# Side-chain swaps in a minibinder against a P-loop NTPase

The binder covers a mostly helical surface of a P-loop NTPase from a Rhodothermales bacterium. Aromatic and aliphatic side chains lie at the center of this patch, with charged ones around its rim. Facing it are the strands and loops of an 86-residue minibinder.

Target: MFDVDPHDAGVVTVVSGKGGVGKSVVAVNLAVSLAREGRRIALIDADAGQGSCAYLLGHGSDVRLVSPDPSLDAGEALDFLESSLIQLRDWADLVLIDAPAGIGTLVRWALDRSDSGLLVLVDEPTAVADAYALVKMTWRLDPAFPFAGVVNMADSAVEAADVVERFSSLTSHFLDRKILYAGWVPFSDAMRQSVRRQVPAAATDRAMSRVFGDLAGRVRCGVFPTLAPLAMN

Starting binder: MKIDKEKFLNKVRKALKEKKSGSVFVDKDDFDVSADDSKSSFSKDEDVNKAQLKGDLLIIQFTGPLSDEKIEEIAEEFYELLKKEF

Backbone model:
Amino acid sequence: MFDVDPHDAGVVTVVSGKGGVGKSVVAVNLAVSLAREGRRIALIDADAGQGSCAYLLGHGSDVRLVSPDPSLDAGEALDFLESSLIQLRDWADLVLIDAPAGIGTLVRWALDRSDSGLLVLVDEPTAVADAYALVKMTWRLDPAFPFAGVVNMADSAVEAADVVERFSSLTSHFLDRKILYAGWVPFSDAMRQSVRRQVPAAATDRAMSRVFGDLAGRVRCGVFPTLAPLAMN
Amino acid sequence: MKIDKEKFLNKVRKALKEKKSGSVFVDKDDFDVSADDSKSSFSKDEDVNKAQLKGDLLIIQFTGPLSDEKIEEIAEEFYELLKKEF
């Protein structure tokens, strides 16, 4: 008798080590792109004090957004997020968690519940250092946990691939693991205007729709599970 | 865990001397040196040629070529920050 659970959605956490790298904008536009493919997409805004995802999504989105009430204390927020995740996994085709920056309790909770992490990087050494601390913490608990890097505000795909390669050299040197390359998001007036207008660029701008469509394809196809380290545990 | 100061400083000196610019990283739990030579578009002038601690990494972001005197200054500053984290 096979034990089948066809309604347990995959879970991907969108993370960054440092704030201000555009993580929530990437998460929202990725969610919108996946939903526009006809998928049931849940987005959990685990960065509760910010409320960024609701603002960035605006109106008319098919993405199901869940955010804890800002009045909840940390324990209450965590209980709410856990209950929400259980219910959303039953409904969704994919759950995205927009985790807070850093390595705090909510980020650890999100990663512990996820199949993989989408690491938002920028080419800045302190952002690299914070991302490093995050993957180090995660791999200490789960040495096989898959990460893929998306480089935000890059000038080219070549530059972005180089950023991920340099990050992977760093983690390979100290942690014996590399991350995957998931893609890049260019610096774009369309992206900047989308924040101001509260309309995701993945839904309204041809170039950004293609960028996030490519990223969505990598996330949808589960590219992350195929690159677990060979010599781990 | 004891660090051989001179062995560590030699790794830092080598990294700073061999590259025209880049970043030097040390994991505070491993005390080994990793370096790259890519230019960063997000570098701040005030952080260039200075040692910083960020999370689990000590970082030097530098633009060179650096004089031998400057290399020694940076390497000693780096070592002093590393000692403080013990």

All structures and effects on binding described here are computed, not measured. Each candidate is built on the best design so far, called the working design, and compared with it. Swaps are always in the binder, and residues numbered above 120 belong to the target.

## F25W + L57F + I59A

This candidate is predicted to bind much worse. In the starting binder, F25 rests against target L170, L57 against A129 and Y132, and I59 grazes P125 and A129. After the swaps, the complex cannot be modelled reliably. Enlarging two nonpolar side chains while shrinking a third may spoil the fit of the sheet, though their separate effects are unknown.

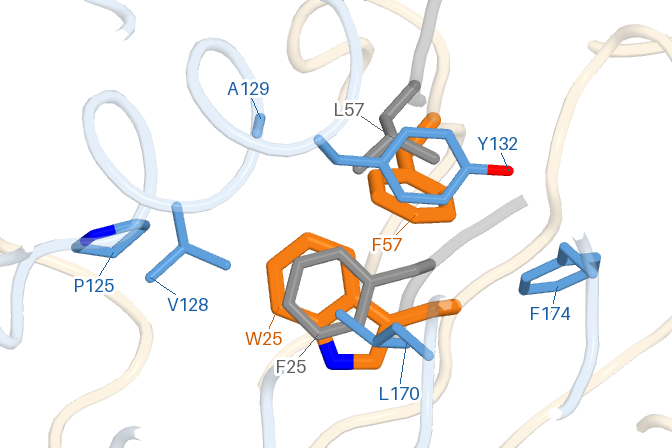
L57F and F25W near target A129, Y132 and L170, with old side chains in gray, new ones in orange and target residues in blue. Here and below, any dashes link polar atoms that lie close in one sampled model; only those that persist from model to model count as bonds in the text.

## S40G

Predicted affinity is essentially unchanged. Loop residue S40 has no consistent partner on the target. Glycine brushes target D123, and binder S41 gains a backbone hydrogen bond to that residue. These additions bring no clear advantage, so the working design keeps serine.

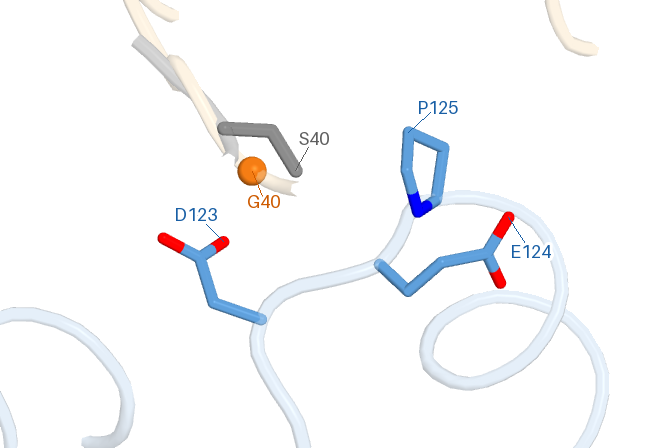
S40G beside target D123, E124 and P125.

## D27N + D30F

The pair is expected to hurt. Binder D27 hydrogen-bonds to target Y132, forms a salt bridge with K136 and lies against Y132 and F174, while D30 also touches F174. The candidate has no dependable placement. Asparagine keeps the shape of aspartate but lacks its charge, a plausible cost beside a lysine, although the bulky F30 could also contribute.

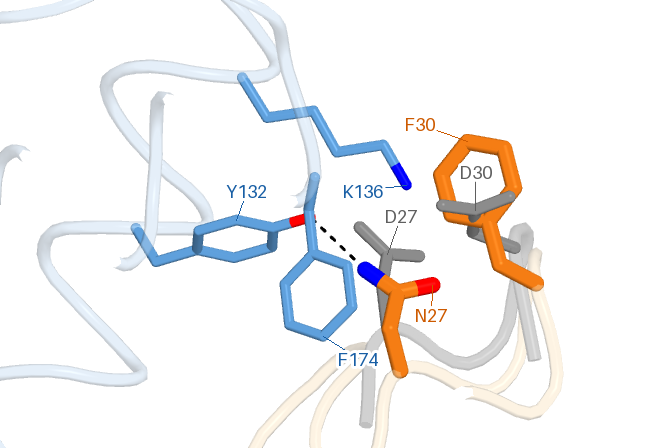
D27N and D30F with target Y132, K136 and F174.

## D27V

On its own, this swap gives a predicted loss, and the binding mode becomes uncertain. Valine can make neither the hydrogen bond to target Y132 nor the salt bridge to K136. The nearby rings might seem to invite a nonpolar residue, but the result suggests that the carboxylate matters more.

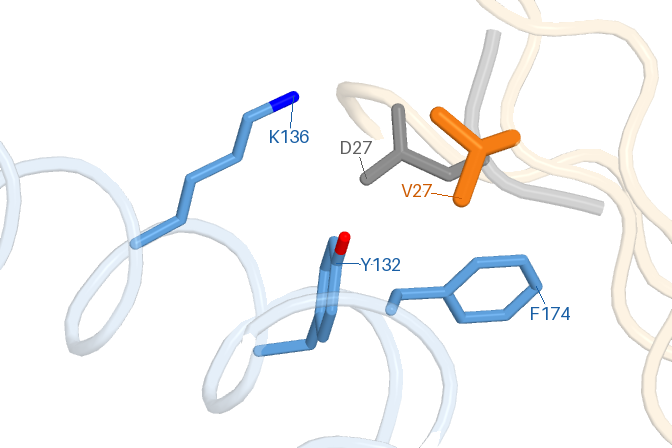
D27V with target Y132, K136 and F174.

## V26P + V33I

Predicted affinity decreases sharply. Binder V26 only skims target F174, and V33 hydrogen-bonds to H173 through its backbone. No trustworthy complex emerges with the swaps. Proline lacks an amide hydrogen and fits strands poorly, so distortion of the first strand is a likelier cause than the modest change to isoleucine.

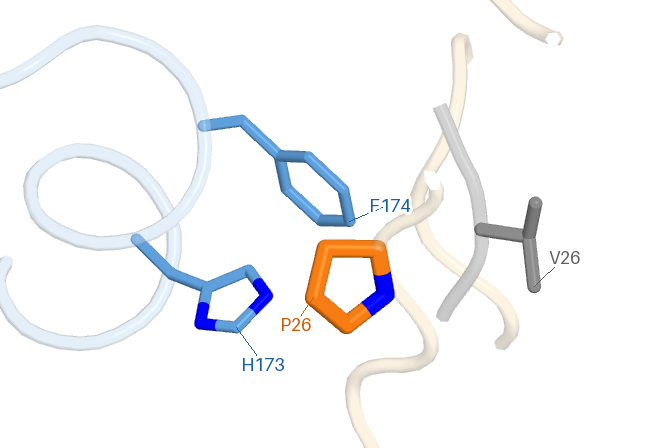
V26P, laid onto the earlier design's pose, near target H173 and F174.

## V33N + S38Q

These swaps are predicted to bind worse and leave the binder's position unresolved. V33 supplies the backbone bond to target H173, whereas S38 lightly touches R166. Asparagine could make the same backbone bond, but it favors strands less than valine and may hold this segment less steadily. A cost from Q38 cannot be excluded.

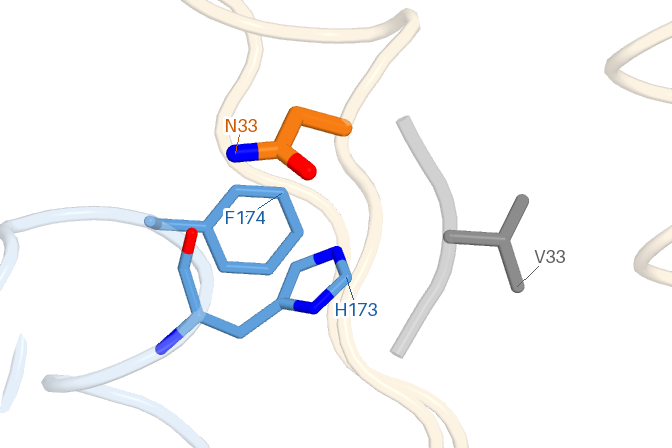
V33N, laid onto the earlier design's pose, near target H173 and F174.

## D27E

Here the prediction is a gain. E27 retains the hydrogen bond to target Y132, the salt bridge to K136 and the contact with Y132 and F174. Binder L57 now reaches F174 as well. The extra methylene may let the carboxylate meet its partners while the sheet settles more closely on the target. D27E enters the working design.

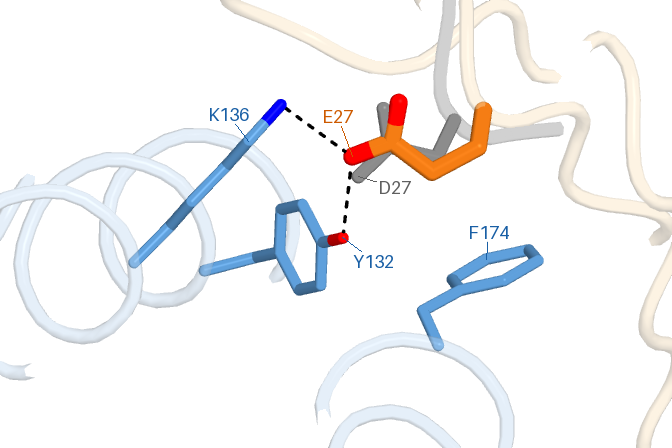
D27E with target Y132, K136 and F174.

## D29P + D37E

Predicted affinity decreases. Binder D29 forms salt bridges with target K136 and R140, while D37 is only marginally in contact with R166. The new complex is too uncertain to inspect. Proline removes the charge at 29 and restricts the loop, which seems more consequential than lengthening the acid at 37.

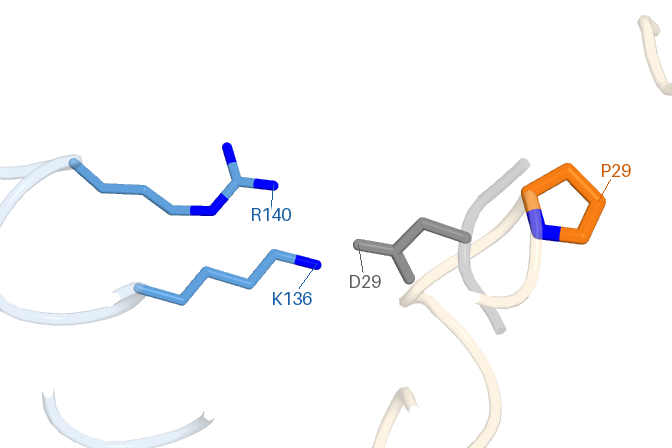
D29P beside target K136 and R140.

## E27W + S34H

A large predicted loss follows, with no credible bound arrangement. Tryptophan replaces the acid that engages target Y132 and K136, and histidine replaces a small serine lying against H173 and F174. Losing the carboxylate fits the earlier results at 27, so this candidate says little about what position 34 tolerates.

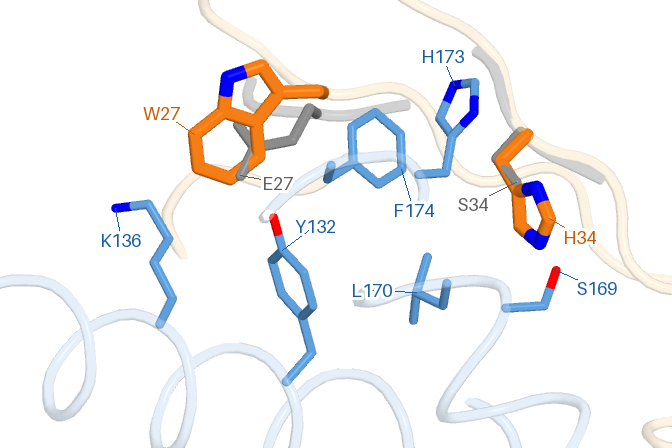
E27W and S34H near target Y132, K136, H173 and F174.

## S23L + V33S

This combination is expected to hurt badly. Binder S23 sits at the fringe of target P125, and V33 makes its backbone bond to H173. The altered binder finds no well-defined position. Leucine may crowd the proline, or serine may loosen the second strand, and the pairing leaves both explanations open.

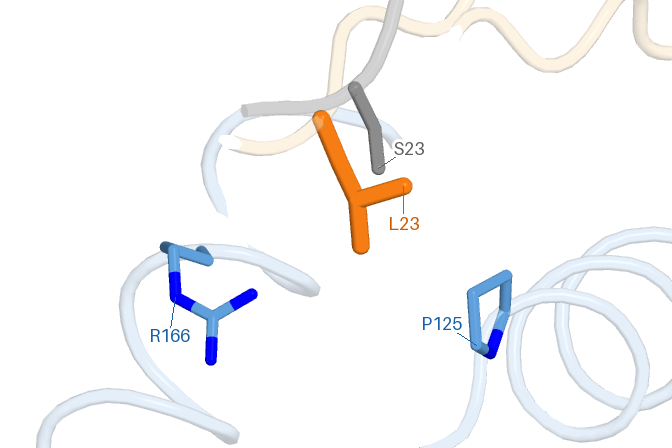
S23L near target P125 and R166.

## F8L + S43V

The candidate is predicted to bind worse. Neither position contacts the target consistently, before or after the swaps. Elsewhere, binder F25 loses its contact with target F174, and I59 loses its packing against A129. An indirect shift in the binder's fold is possible, but the contacts do not reveal how it would arise.

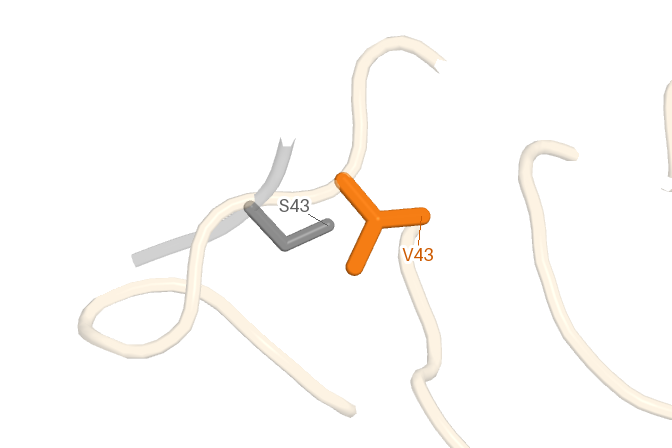
S43V, with no target residue close enough to be drawn.

## F25N + E27H

Together these are predicted to bind far worse, and the docking becomes unreliable. Binder F25 covers target L170 and F174, a nonpolar surface that a small, polar asparagine suits poorly. Histidine at 27 gives up the negative charge facing K136. Either change could account for the result.

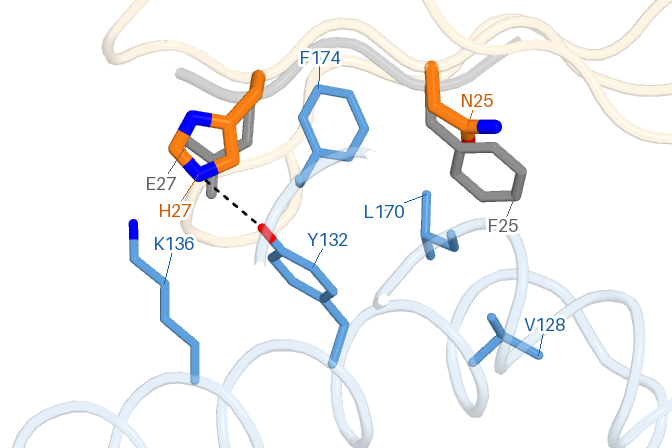
E27H and F25N near target Y132, K136, L170 and F174.

## D56G + L57Q

The predicted loss is large. Binder D56 lies against target Y132 and makes a salt bridge with K136, while L57 nestles among A129, Y132 and F174. No convincing complex remains. Glycine removes the charge and glutamine brings a polar amide to a nonpolar patch, so both may contribute.

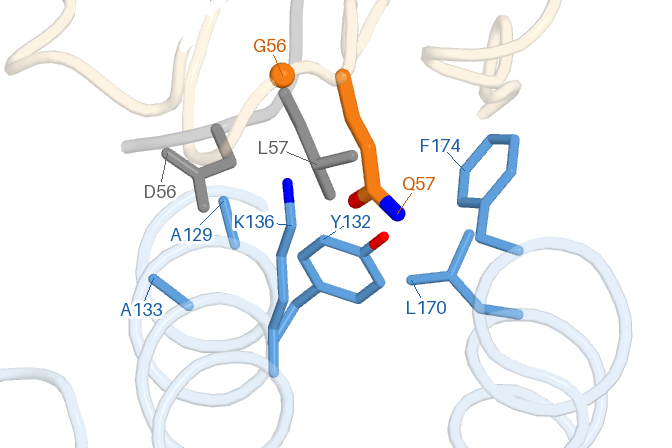
L57Q and D56G, laid onto the earlier design's pose, near target A129, Y132, K136 and F174.

## S34F + F42S

Predicted affinity increases. Where S34 touches target H173 and F174, phenylalanine extends across S169 and L170 too. In the loop, F42 gives up its contact with D123, and serine just reaches E124. Binder F25 also gains contact with V128, and I59 with T126. Fuller coverage of the target's helix by F34 is the likely benefit, though it is not tested alone. Both swaps are carried forward.

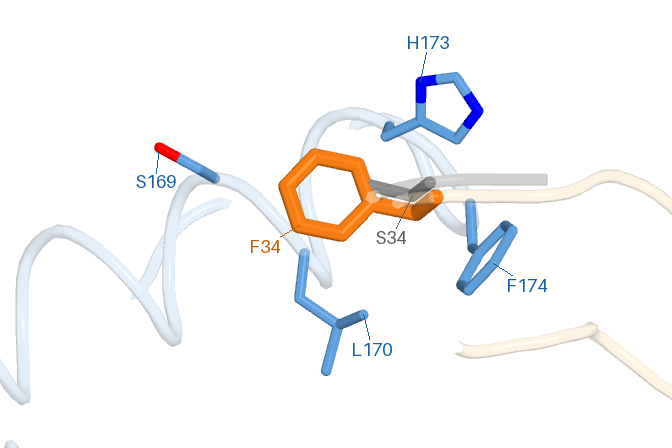
S34F against target S169, L170, H173 and F174.

## D36M + S38M + K54Q

This trio is predicted to bind better. Binder D36, salt-bridged to target R166 at the start, only grazes it in the working design, as does S38. M36 now lies along R166 and L170, and M38 spreads over D123, E124 and P125. Q54 keeps the lysine's contact with T126, A129 and D130, trading a salt bridge to D130 for a hydrogen bond.

Elsewhere in the binder, F25 reaches P125, D37 gains a backbone hydrogen bond to R166, and K39 forms a salt bridge with D155. Flexible methionines plausibly fill space that shorter residues leave open, but the credit belongs to the group. All three join the working design.

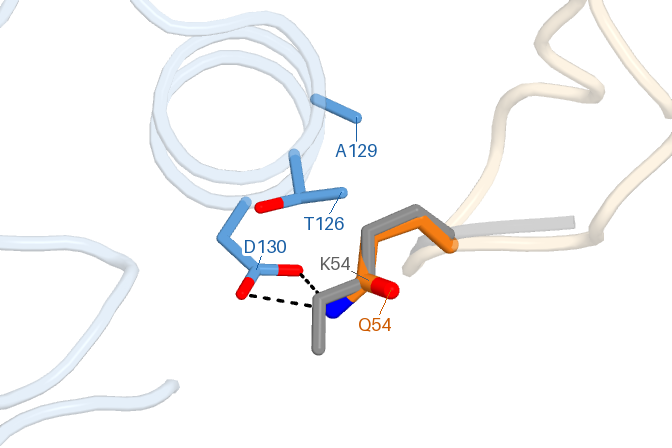
K54Q with target T126, A129 and D130.

## S23A + I59V

The two swaps are expected to help. A23 settles against target P125, which serine only skims. V59 withdraws from T126 and keeps just a light touch on P125 and A129, all of which isoleucine presses against. A small nonpolar group may suit the proline ring, and trimming 59 may make room, although the contacts alone do not establish this. The working design takes both.

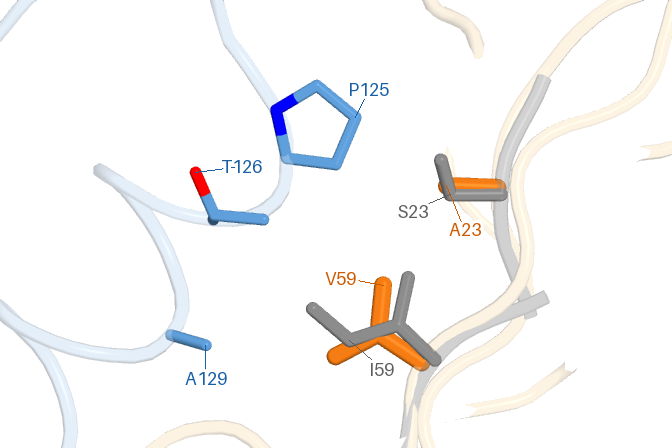
I59V and S23A near target P125, T126 and A129.

## D37R + I74L

This candidate brings a predicted loss. R37 keeps the backbone bond to target R166, leans against that residue and adds a salt bridge with D162, but it also puts two positive charges close together. Position 74 stays clear of the target. Binder F25 loses contact with F174, D32 no longer rests against H173, and the backbone bond from V33 to H173 disappears. Repulsion or an internal shift from L74 may outweigh the new salt bridge, and neither swap is kept.

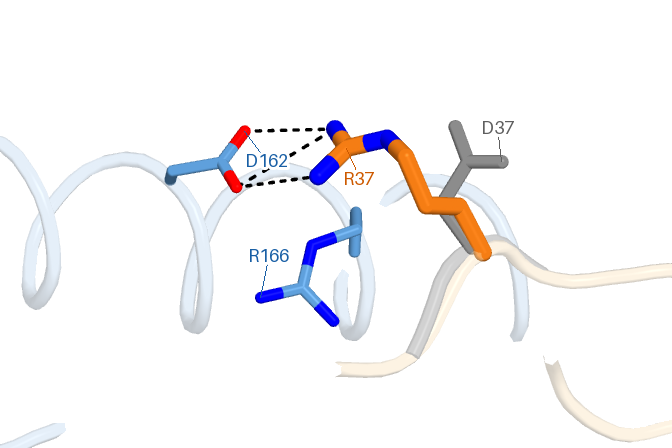
D37R with target D162 and R166.

## What this target wants from a binder

The best design carries S23A + D27E + S34F + D36M + S38M + F42S + K54Q + I59V. It is predicted to bind much better than the starting binder, with a confidently modelled interface.

Final binder: MKIDKEKFLNKVRKALKEKKSGAVFVEKDDFDVFAMDMKSSSSKDEDVNKAQLQGDLLVIQFTGPLSDEKIEEIAEEFYELLKKEF

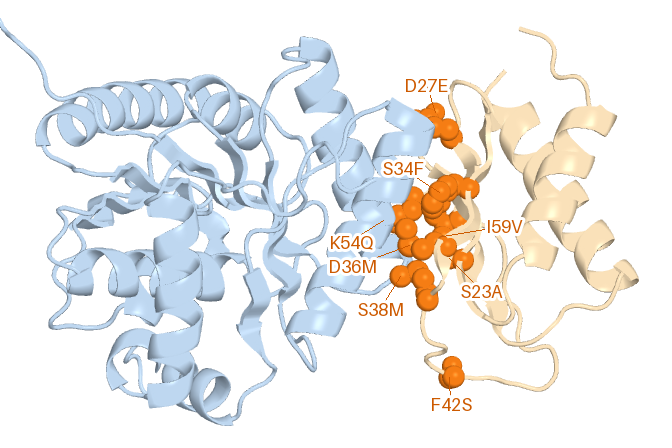
The whole final complex, with the target in pale blue, the binder in pale orange and side chains that differ from the start as orange spheres.

The predictions favor a nonpolar center, with binder F25, F34 and L57 gathered over target L170 and F174. Methionines at 36 and 38 extend the coverage toward R166 and P125, and a small alanine at 23 and valine at 59 are compatible with the P125 edge. Most of these preferences come from combined swaps.

The clearest individual preference is an acid at binder position 27, ideally glutamate, facing target Y132 and K136. Binder D29 and D56 add negative charge beside K136, with D29 also reaching R140. Other polar links join binder D32 and the V33 backbone to H173, Q54 to D130, the D37 backbone to R166, and K39 to D155 and E159.

The predictions argue against removing the acids around K136, putting polar residues at 25 or 57, introducing proline at 26 or 29, or placing a positive charge beside R166. Every candidate that replaces V33 also fares worse, though always with a second swap. Even positions away from the target deserve care, since changing them can disturb the modelled contacts at the center.